# Nanobody substitutions against a Dyadobacter haem-NO-binding protein

Target, a haem-NO-binding protein from Dyadobacter or one domain of it: MIIPLQINDTQIFMEKNLFGQDYAPESVSDQLLLQLNGIEFSDSFIEILRRTEQRANTFRRFYQEEHLEEIQLLTFLRDILQEISHLLEICPGSITYDFDDIWLQKNKAILLAILLDCLLAEIPKGNGFGKEPQIKIQCRFQYGKLEFLYGIVGDTDPLFKNLSPHCNSLIETVVRMLNGKSSFHAEENFCFELSFKNA

Starting nanobody: QVQLQESGGGLVQAGGSLRLSCAVSGISISFYFMYWYRQAPGKQRELVAIIAPNGGTKYADSAKGRFTISRDNTKNTVYLQMDNLKPEDTAVYYCNANDGYDEYWGQGTQVTVSS

Modelled complex:
């Protein structure tokens, strides 16, 4: 049985303790994959999810008094975008991003980055028909709430109207684990919006 | 091991039709963008058609209205129906599977359109 992500318990169990010892609790990426329950993802995609969680450690800090790990969101998401766009061969100039520089609870930052991994993988490889999609990604933090926007501006062909079933399932699960709200708009341009509280 | 095996090529007269198949083993095509490429002698490989995991399709200008890409997830097979063939469609046709992170190619099947 998979229990939805519980911020307090997960934060404590997924960190090093106060003495620097690795405490090997169940990872948030593994919790996500268990909740996806029988949906198949490629081995490479699963590896990317786990690597995304591992890369978060470069951008973390630990609040000893609160037993809380946080991730510096701006630098973490920038690092993720650079890595994933390289792997997917997405032209760097086709992505415009603007991220508020905040410290987000570790598991929430990882889940947001995994959601971004999935969204970027929905971009078809190559530009054989001559048009690069223009991708806009934005994170705003206001009043304790993170607002995330992912949009594709350009060609309205069917490739950009809907997410694949497996990506849609992953995103729905992430939104539920974040206790967040999301919306999709795909009339002229694809637009995905997500909001959730850091606390 | 992942294998993509194209079939259905051959010699056909202009105005004729062919249906290419790409049988896939080792992965489920339902997660993959499936592509048909072609390469004529002395030319660079070019993209012909795409079918996305969500079922959306897109075609090169030279293929629009004549070619139809489709798939059958239960048979793990992708098709390219080619109608009203022209001599300039003569090429080796390649199937490709890509989920953003993994990419696989078939060996190709020859299509020759005579006048």

The target site combined helical residues, including Ile48, Ala121, Glu122 and His166, with loops around Glu40, Lys125, Phe129 and Asn162. Numbering runs sequentially along each chain, not by an antibody scheme.

All structures and effects reported here were computed, not measured. Each round compared a nanobody variant with the parent sequence, the best design up to that point.

## Round 1: Asn54 to Trp

Asn54 in CDR2, which lay against target Asn162 and hydrogen-bonded to its backbone, became Trp. Predicted affinity fell sharply. No reliable binding mode emerged, perhaps because a bulky indole could not reproduce the small amide's bond.

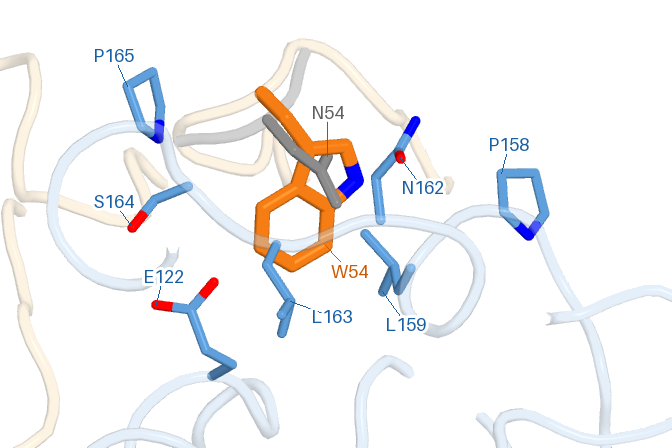
Asn54 to Trp near target Asn162 and Ser164, with the old side chain gray, the new one orange and target residues blue. Only one of the repeated predictions is pictured each time, with dashes for its possible hydrogen bonds; the text goes by what most predictions agree on, which may be fewer bonds.

## Round 2: Phe33 to Asn, Asn98 to Asp

Phe33 in CDR1 rested on target Glu122, Ile123 and Pro124, and Asn98 in CDR3 on target Lys125. The predicted effect of replacing both was negative, and the variant's placement was uncertain. Losing the aromatic surface may have outweighed any attraction between Asp98 and the lysine.

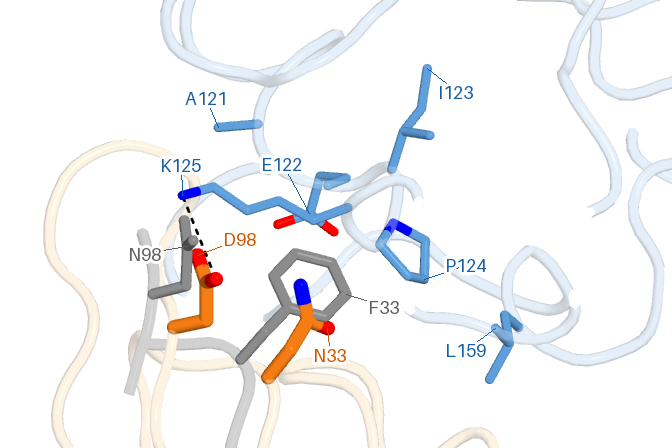
Phe33 to Asn and Asn98 to Asp beside target Ala121 through Lys125.

## Round 3: Phe33 to Leu, Gly100 to Ser, Glu103 to Asp

Phe33 was changed along with two CDR3 residues: Gly100, which grazed target Leu87 and Leu88, and Glu103, which formed a salt bridge with target Lys125. The variant ranked lower and had no dependable pose. Leu offers less flat surface than Phe and Asp less reach than Glu, so either could have contributed.

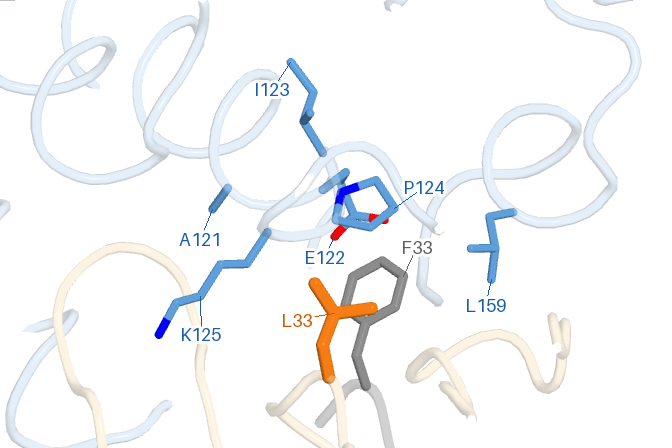
Phe33 to Leu near target Glu122, Ile123 and Pro124.

## Round 4: Phe33 to Leu, Asn54 to Tyr

These substitutions replaced the ring on target Glu122 to Pro124 and the amide bonded to target Asn162. Computed binding went down steeply, leaving the interface unresolved. Together with round 1, this suggested that position 54 accommodates large rings poorly, although Leu33 may have shared the cost.

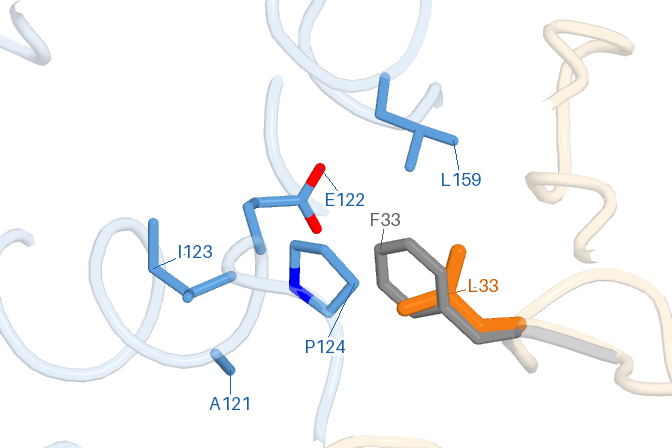
Phe33 to Leu, overlaid on the parent's pose, near target Glu122, Ile123 and Pro124.

## Round 5: Tyr101 to Leu

Tyr101 in CDR3 lay against target Phe45, Ile48 and Ala121 and hydrogen-bonded to the backbone of target Asp117. With Leu there, the nanobody was predicted to bind much worse and could not be placed reliably. Hydrophobicity alone seemed insufficient, as Leu lacks both the broad ring and the hydroxyl.

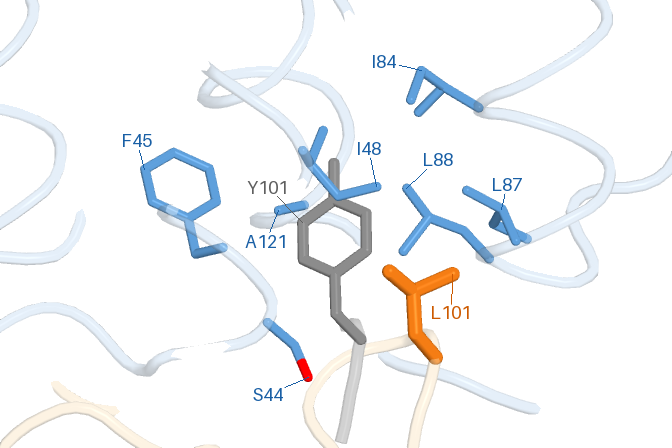
Tyr101 to Leu, overlaid on the parent's pose, among target Phe45, Ile48 and Ala121.

## Round 6: Asn98 to Gly

This substitution removed the CDR3 side chain that touched target Lys125. Predicted affinity rose, and the variant became the parent sequence. Gly98 made no persistent target contact, while binder Ile50 gained one with target Gly128. Glycine may have relieved crowding or let the loop settle differently.

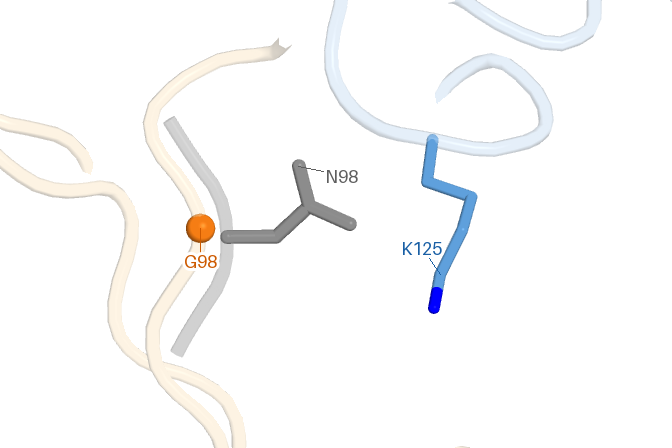
Asn98 to Gly beside target Lys125.

## Round 7: Ile50 to Lys, Gly100 to Val

Ile50 in CDR2 sat on target Gly128, Phe129 and Leu159, and Gly100 skimmed target Leu87, Leu88 and Ala121. The double variant ranked far lower, with no trustworthy complex. A charge on a nonpolar patch and a branched residue in a tight loop were both plausible causes.

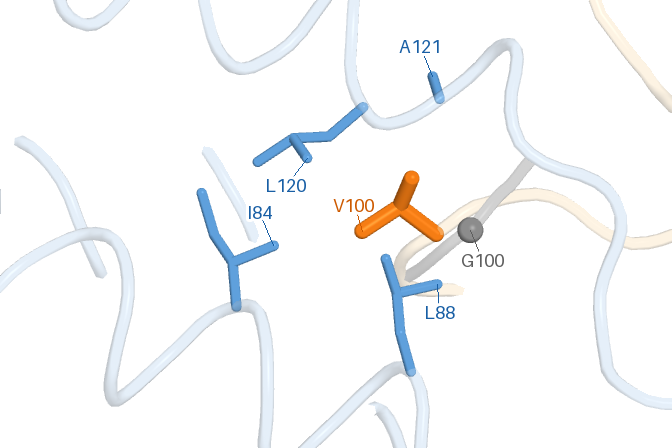
Gly100 to Val near target Ile84, Leu88 and Ala121.

## Round 8: Phe31 to Arg, Gly100 to Asp, Asp102 to Ser

Phe31 in CDR1 contacted target Glu40 and His166, Gly100 lay near the target leucines, and Asp102 in CDR3 hydrogen-bonded to target Ser44. The predicted effect was strongly negative, and the binding mode was unclear. A carboxylate beside leucines may have been costly, but the three changes could not be separated.

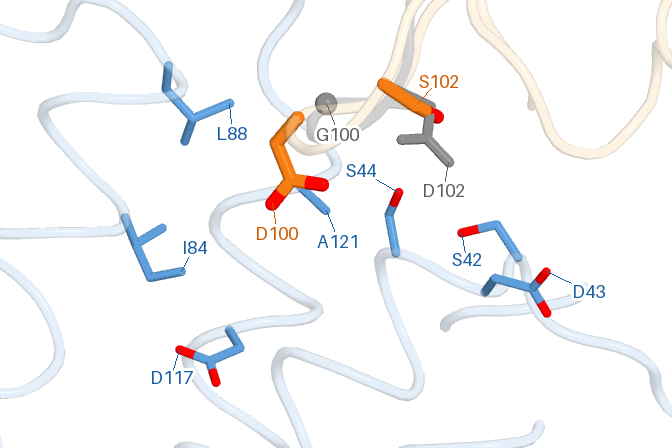
Gly100 to Asp and Asp102 to Ser near target Ser44, Leu88 and Ala121.

## Round 9: Ile50 to Val, Gly100 to Ser

Ile50, on target Gly128, Phe129 and Leu159, was shortened, and Gly100, near target Leu88, received a small polar side chain. Computed binding went down. Ser100 hydrogen-bonded to the backbone of target Leu120 and Ala121, but Val50 no longer reached Gly128. Bonds from binder Tyr35 to target Lys125 and binder Asp99 to target Ser42 also disappeared, suggesting that local gains came with an unfavorable shift elsewhere.

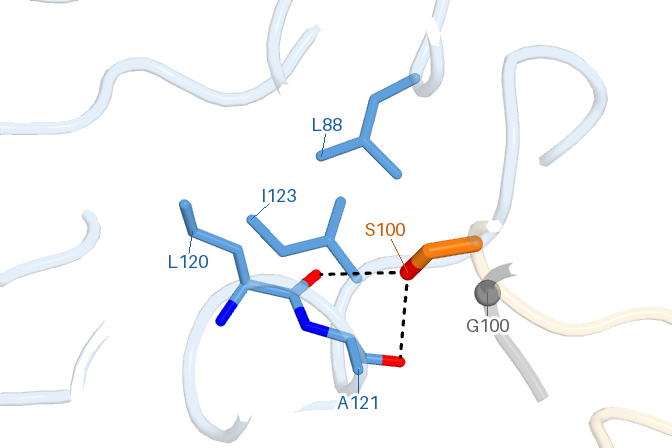
Gly100 to Ser near target Leu88, Leu120 and Ala121.

## Round 10: Phe33 to Tyr, Ile50 to Val

Phe33, now resting on target Glu122 and Pro124, gained a hydroxyl, while Ile50 was again shortened over target Phe129. Predicted affinity dropped markedly, and no convincing pose was found. Val50 had been compatible with a defined complex in round 9, which cast some suspicion on the hydroxyl.

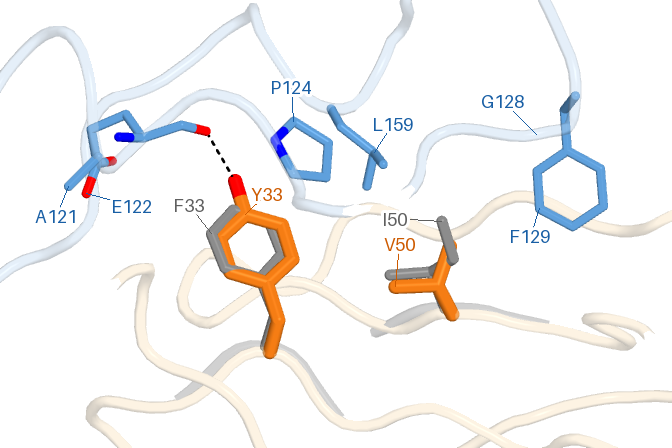
Phe33 to Tyr and Ile50 to Val near target Glu122, Pro124, Phe129 and Leu159.

## Round 11: Tyr35 to Ala

Tyr35 in CDR1, which hydrogen-bonded to the backbone of target Lys125, was cut back to Ala. The variant was predicted to bind far worse, and its orientation was uncertain. Loss of either the ring or the hydroxyl could have been responsible.

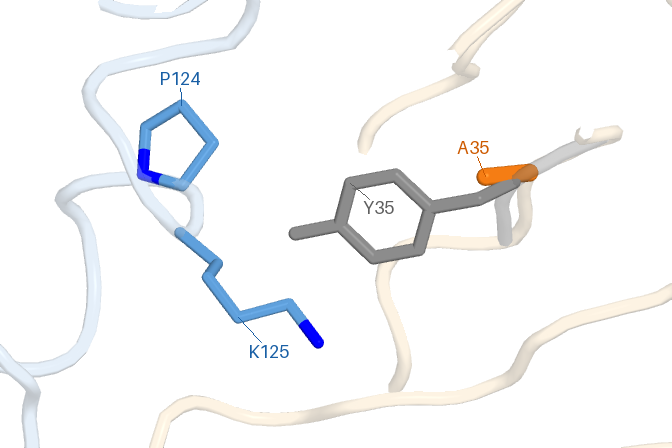
Tyr35 to Ala, overlaid on the parent's pose, beside target Pro124 and Lys125.

## Round 12: Tyr35 to Phe

Phe kept the ring but lacked the hydroxyl directed at the backbone of target Lys125. This variant also ranked far lower and lacked a well-defined interface. Because only the hydroxyl differed, its hydrogen bond was probably a key contribution of Tyr35.

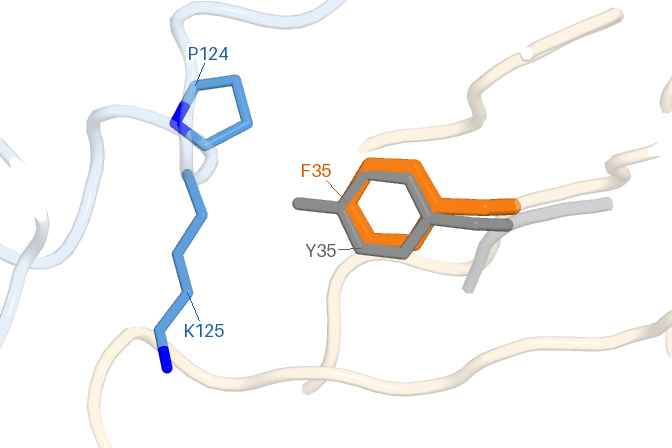
Tyr35 to Phe beside target Pro124 and Lys125.

## Round 13: Gly56 to Asp

Gly56 in CDR2 only brushed target Leu159. With Asp in its place, computed binding went down sharply and the nanobody had no settled position. So light a contact did not explain the loss, though the turn may need glycine's flexibility or small size.

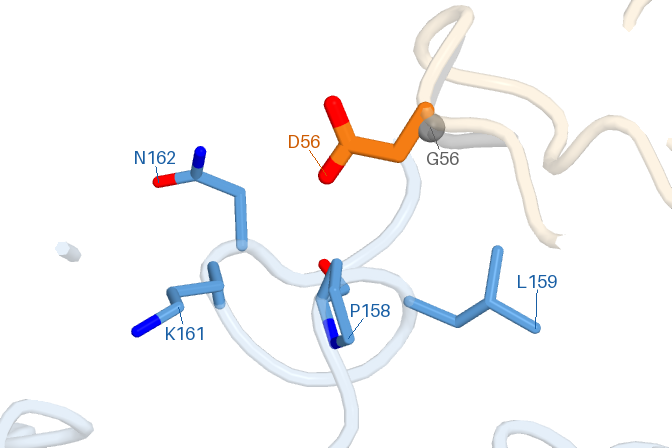
Gly56 to Asp, overlaid on the parent's pose, near target Pro158, Leu159 and Asn162.

## Round 14: Ser28 to Lys, Phe33 to Trp, Asp99 to Thr

Ser28 in CDR1 was in marginal contact with target Glu40, Phe33 lay on target Glu122 and Pro124, and Asp99 in CDR3 hydrogen-bonded to target Ser42. The predicted effect was positive, and all three substitutions were carried forward.

Lys28 formed a salt bridge with Glu40. Trp33 extended to target Ile123 and Leu159 and bonded to the backbone of target Ala121, whereas Thr99 only grazed target Leu88. Framework Tyr37 of the binder gained a hydrogen bond to target Lys125. The charge pair and wider packing were plausible contributors, but neither was isolated.

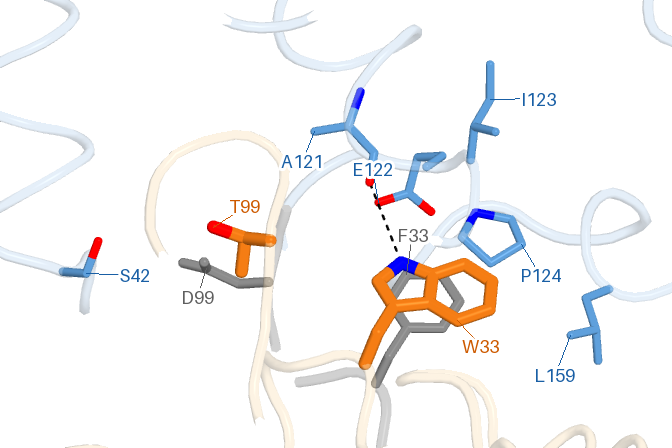
Phe33 to Trp and Asp99 to Thr near target Ser42, Ala121, Glu122 and Pro124.

## Round 15: Lys58 to Asn, Thr99 to Tyr

Lys58 in CDR2 lay on target Phe129 and Leu159 and formed a salt bridge with target Asp157, while Thr99 had little contact. Predicted affinity rose, making this the new parent sequence.

Asn58 kept the packing and hydrogen-bonded to Asp157. Tyr99 fitted against target Ala121, Glu122 and His166, hydrogen-bonding to the latter two, and binder Tyr32 gained a bond to the backbone of target Asp43. Filling an underused space with a polar aromatic was the likeliest explanation, although Asn58 may have helped.

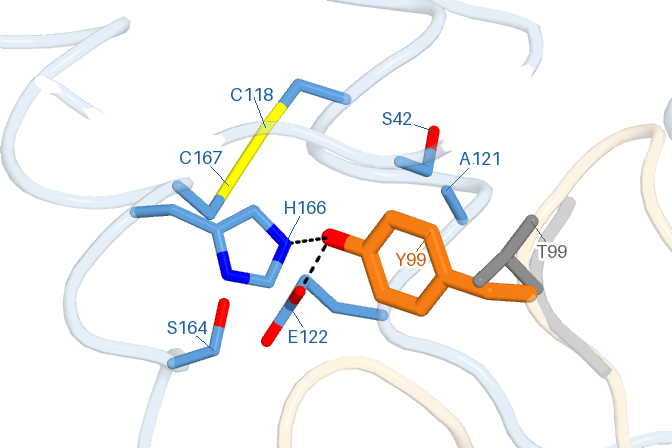
Thr99 to Tyr among target Ala121, Glu122 and His166.

## Round 16: Trp33 to Phe, Tyr59 to Gly

Trp33, on target Glu122 to Pro124 and Leu159, reverted to Phe, and Tyr59 in CDR2, at the fringe of target Phe129, became Gly. The variant ranked higher, and both changes were kept. Phe33 retained its predecessor's contacts except Leu159, and Gly59 remained peripheral. The contacts did not account for the gain.

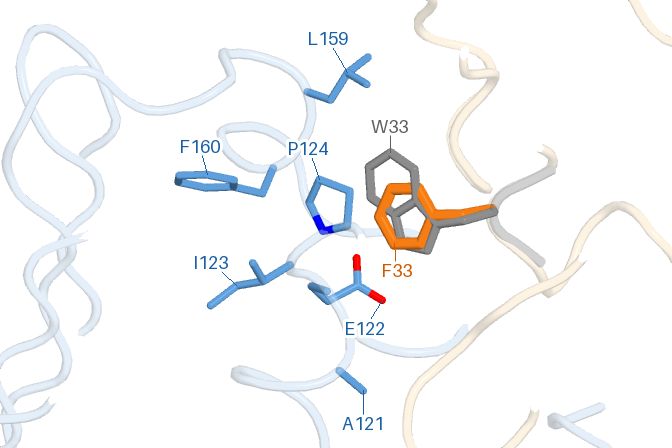
Trp33 to Phe near target Glu122, Ile123, Pro124 and Leu159.

## Round 17: Lys28 to Arg, Tyr35 to Asn

Lys28 was paired with target Glu40, and Tyr35 lay against target Lys125 and bonded to its backbone. The variant was predicted to bind worse. Arg28 preserved the salt bridge, but Asn35 made no lasting target contact. In line with rounds 11 and 12, the likely cost was the lost bond, for which Asn seemed too short.

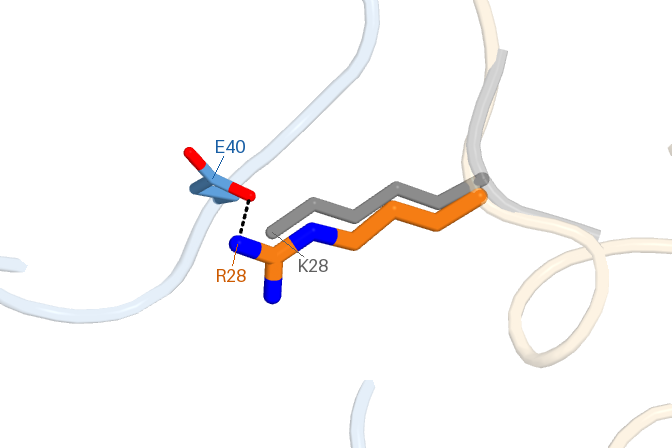
Lys28 to Arg beside target Glu40.

## Round 18: Asn58 to Lys, Gly59 to Tyr, Tyr99 to Ser

Asn58, bonded to target Asp157, and Gly59, near target Phe129, reverted to their starting residues, while Ser replaced the Tyr99 bonded to target Glu122 and His166. Predicted affinity fell steeply.

Lys58 regained its salt bridge, but Ser99 merely skimmed target Leu88, and binder Tyr101 shifted away from target Glu83, Ile84 and Leu87. Since Lys58 and Tyr59 had been tolerated earlier, losing Tyr99 was probably the main cause.

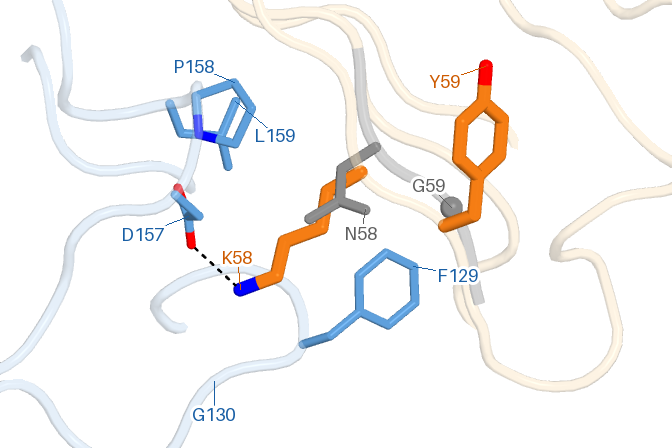
Asn58 to Lys and Gly59 to Tyr near target Phe129, Asp157 and Leu159.

## The final design and the target's preferences

The round 16 variant was the best overall: QVQLQESGGGLVQAGGSLRLSCAVSGIKISFYFMYWYRQAPGKQRELVAIIAPNGGTNGADSAKGRFTISRDNTKNTVYLQMDNLKPEDTAVYYCNAGYGYDEYWGQGTQVTVSS

It differed from the start by Ser28 to Lys, Lys58 to Asn, Tyr59 to Gly, Asn98 to Gly and Asp99 to Tyr. It ranked far higher, and its interface was predicted with confidence.

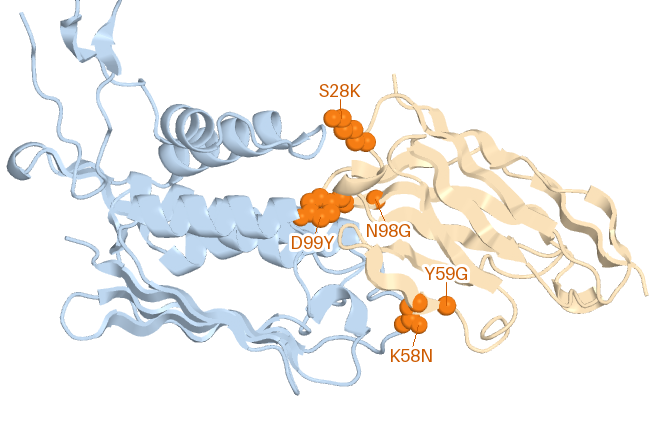
The final complex, with the target pale blue, the binder pale orange and side chains that differ from the start as orange spheres.

The predictions favored aromatic side chains with suitably placed polar groups. Single substitutions supported Tyr35, with its hydroxyl on the backbone of target Lys125, and Tyr101, finally lodged among target Ile48, Ile84, Leu87 and Asp117. They also favored a small amide at 54, facing target Asn162, and glycine at 56 and 98.

Combined substitutions pointed less directly to Tyr99 against target Glu122 and His166, Phe33 on target Glu122 to Pro124, and Ile50 on target Phe129. Around these, the preferred design paired Lys28 with target Glu40, Asn58 with target Asp157, and Glu103 with target Lys125.

The predictions argued against removing the hydroxyl at 35, replacing the ring at 101 with Leu, adding bulk at 54 or placing Asp at 56. More tentatively, they disfavored non-aromatic residues or Tyr at 33, a charge at 50, and any of the side chains tried at 100.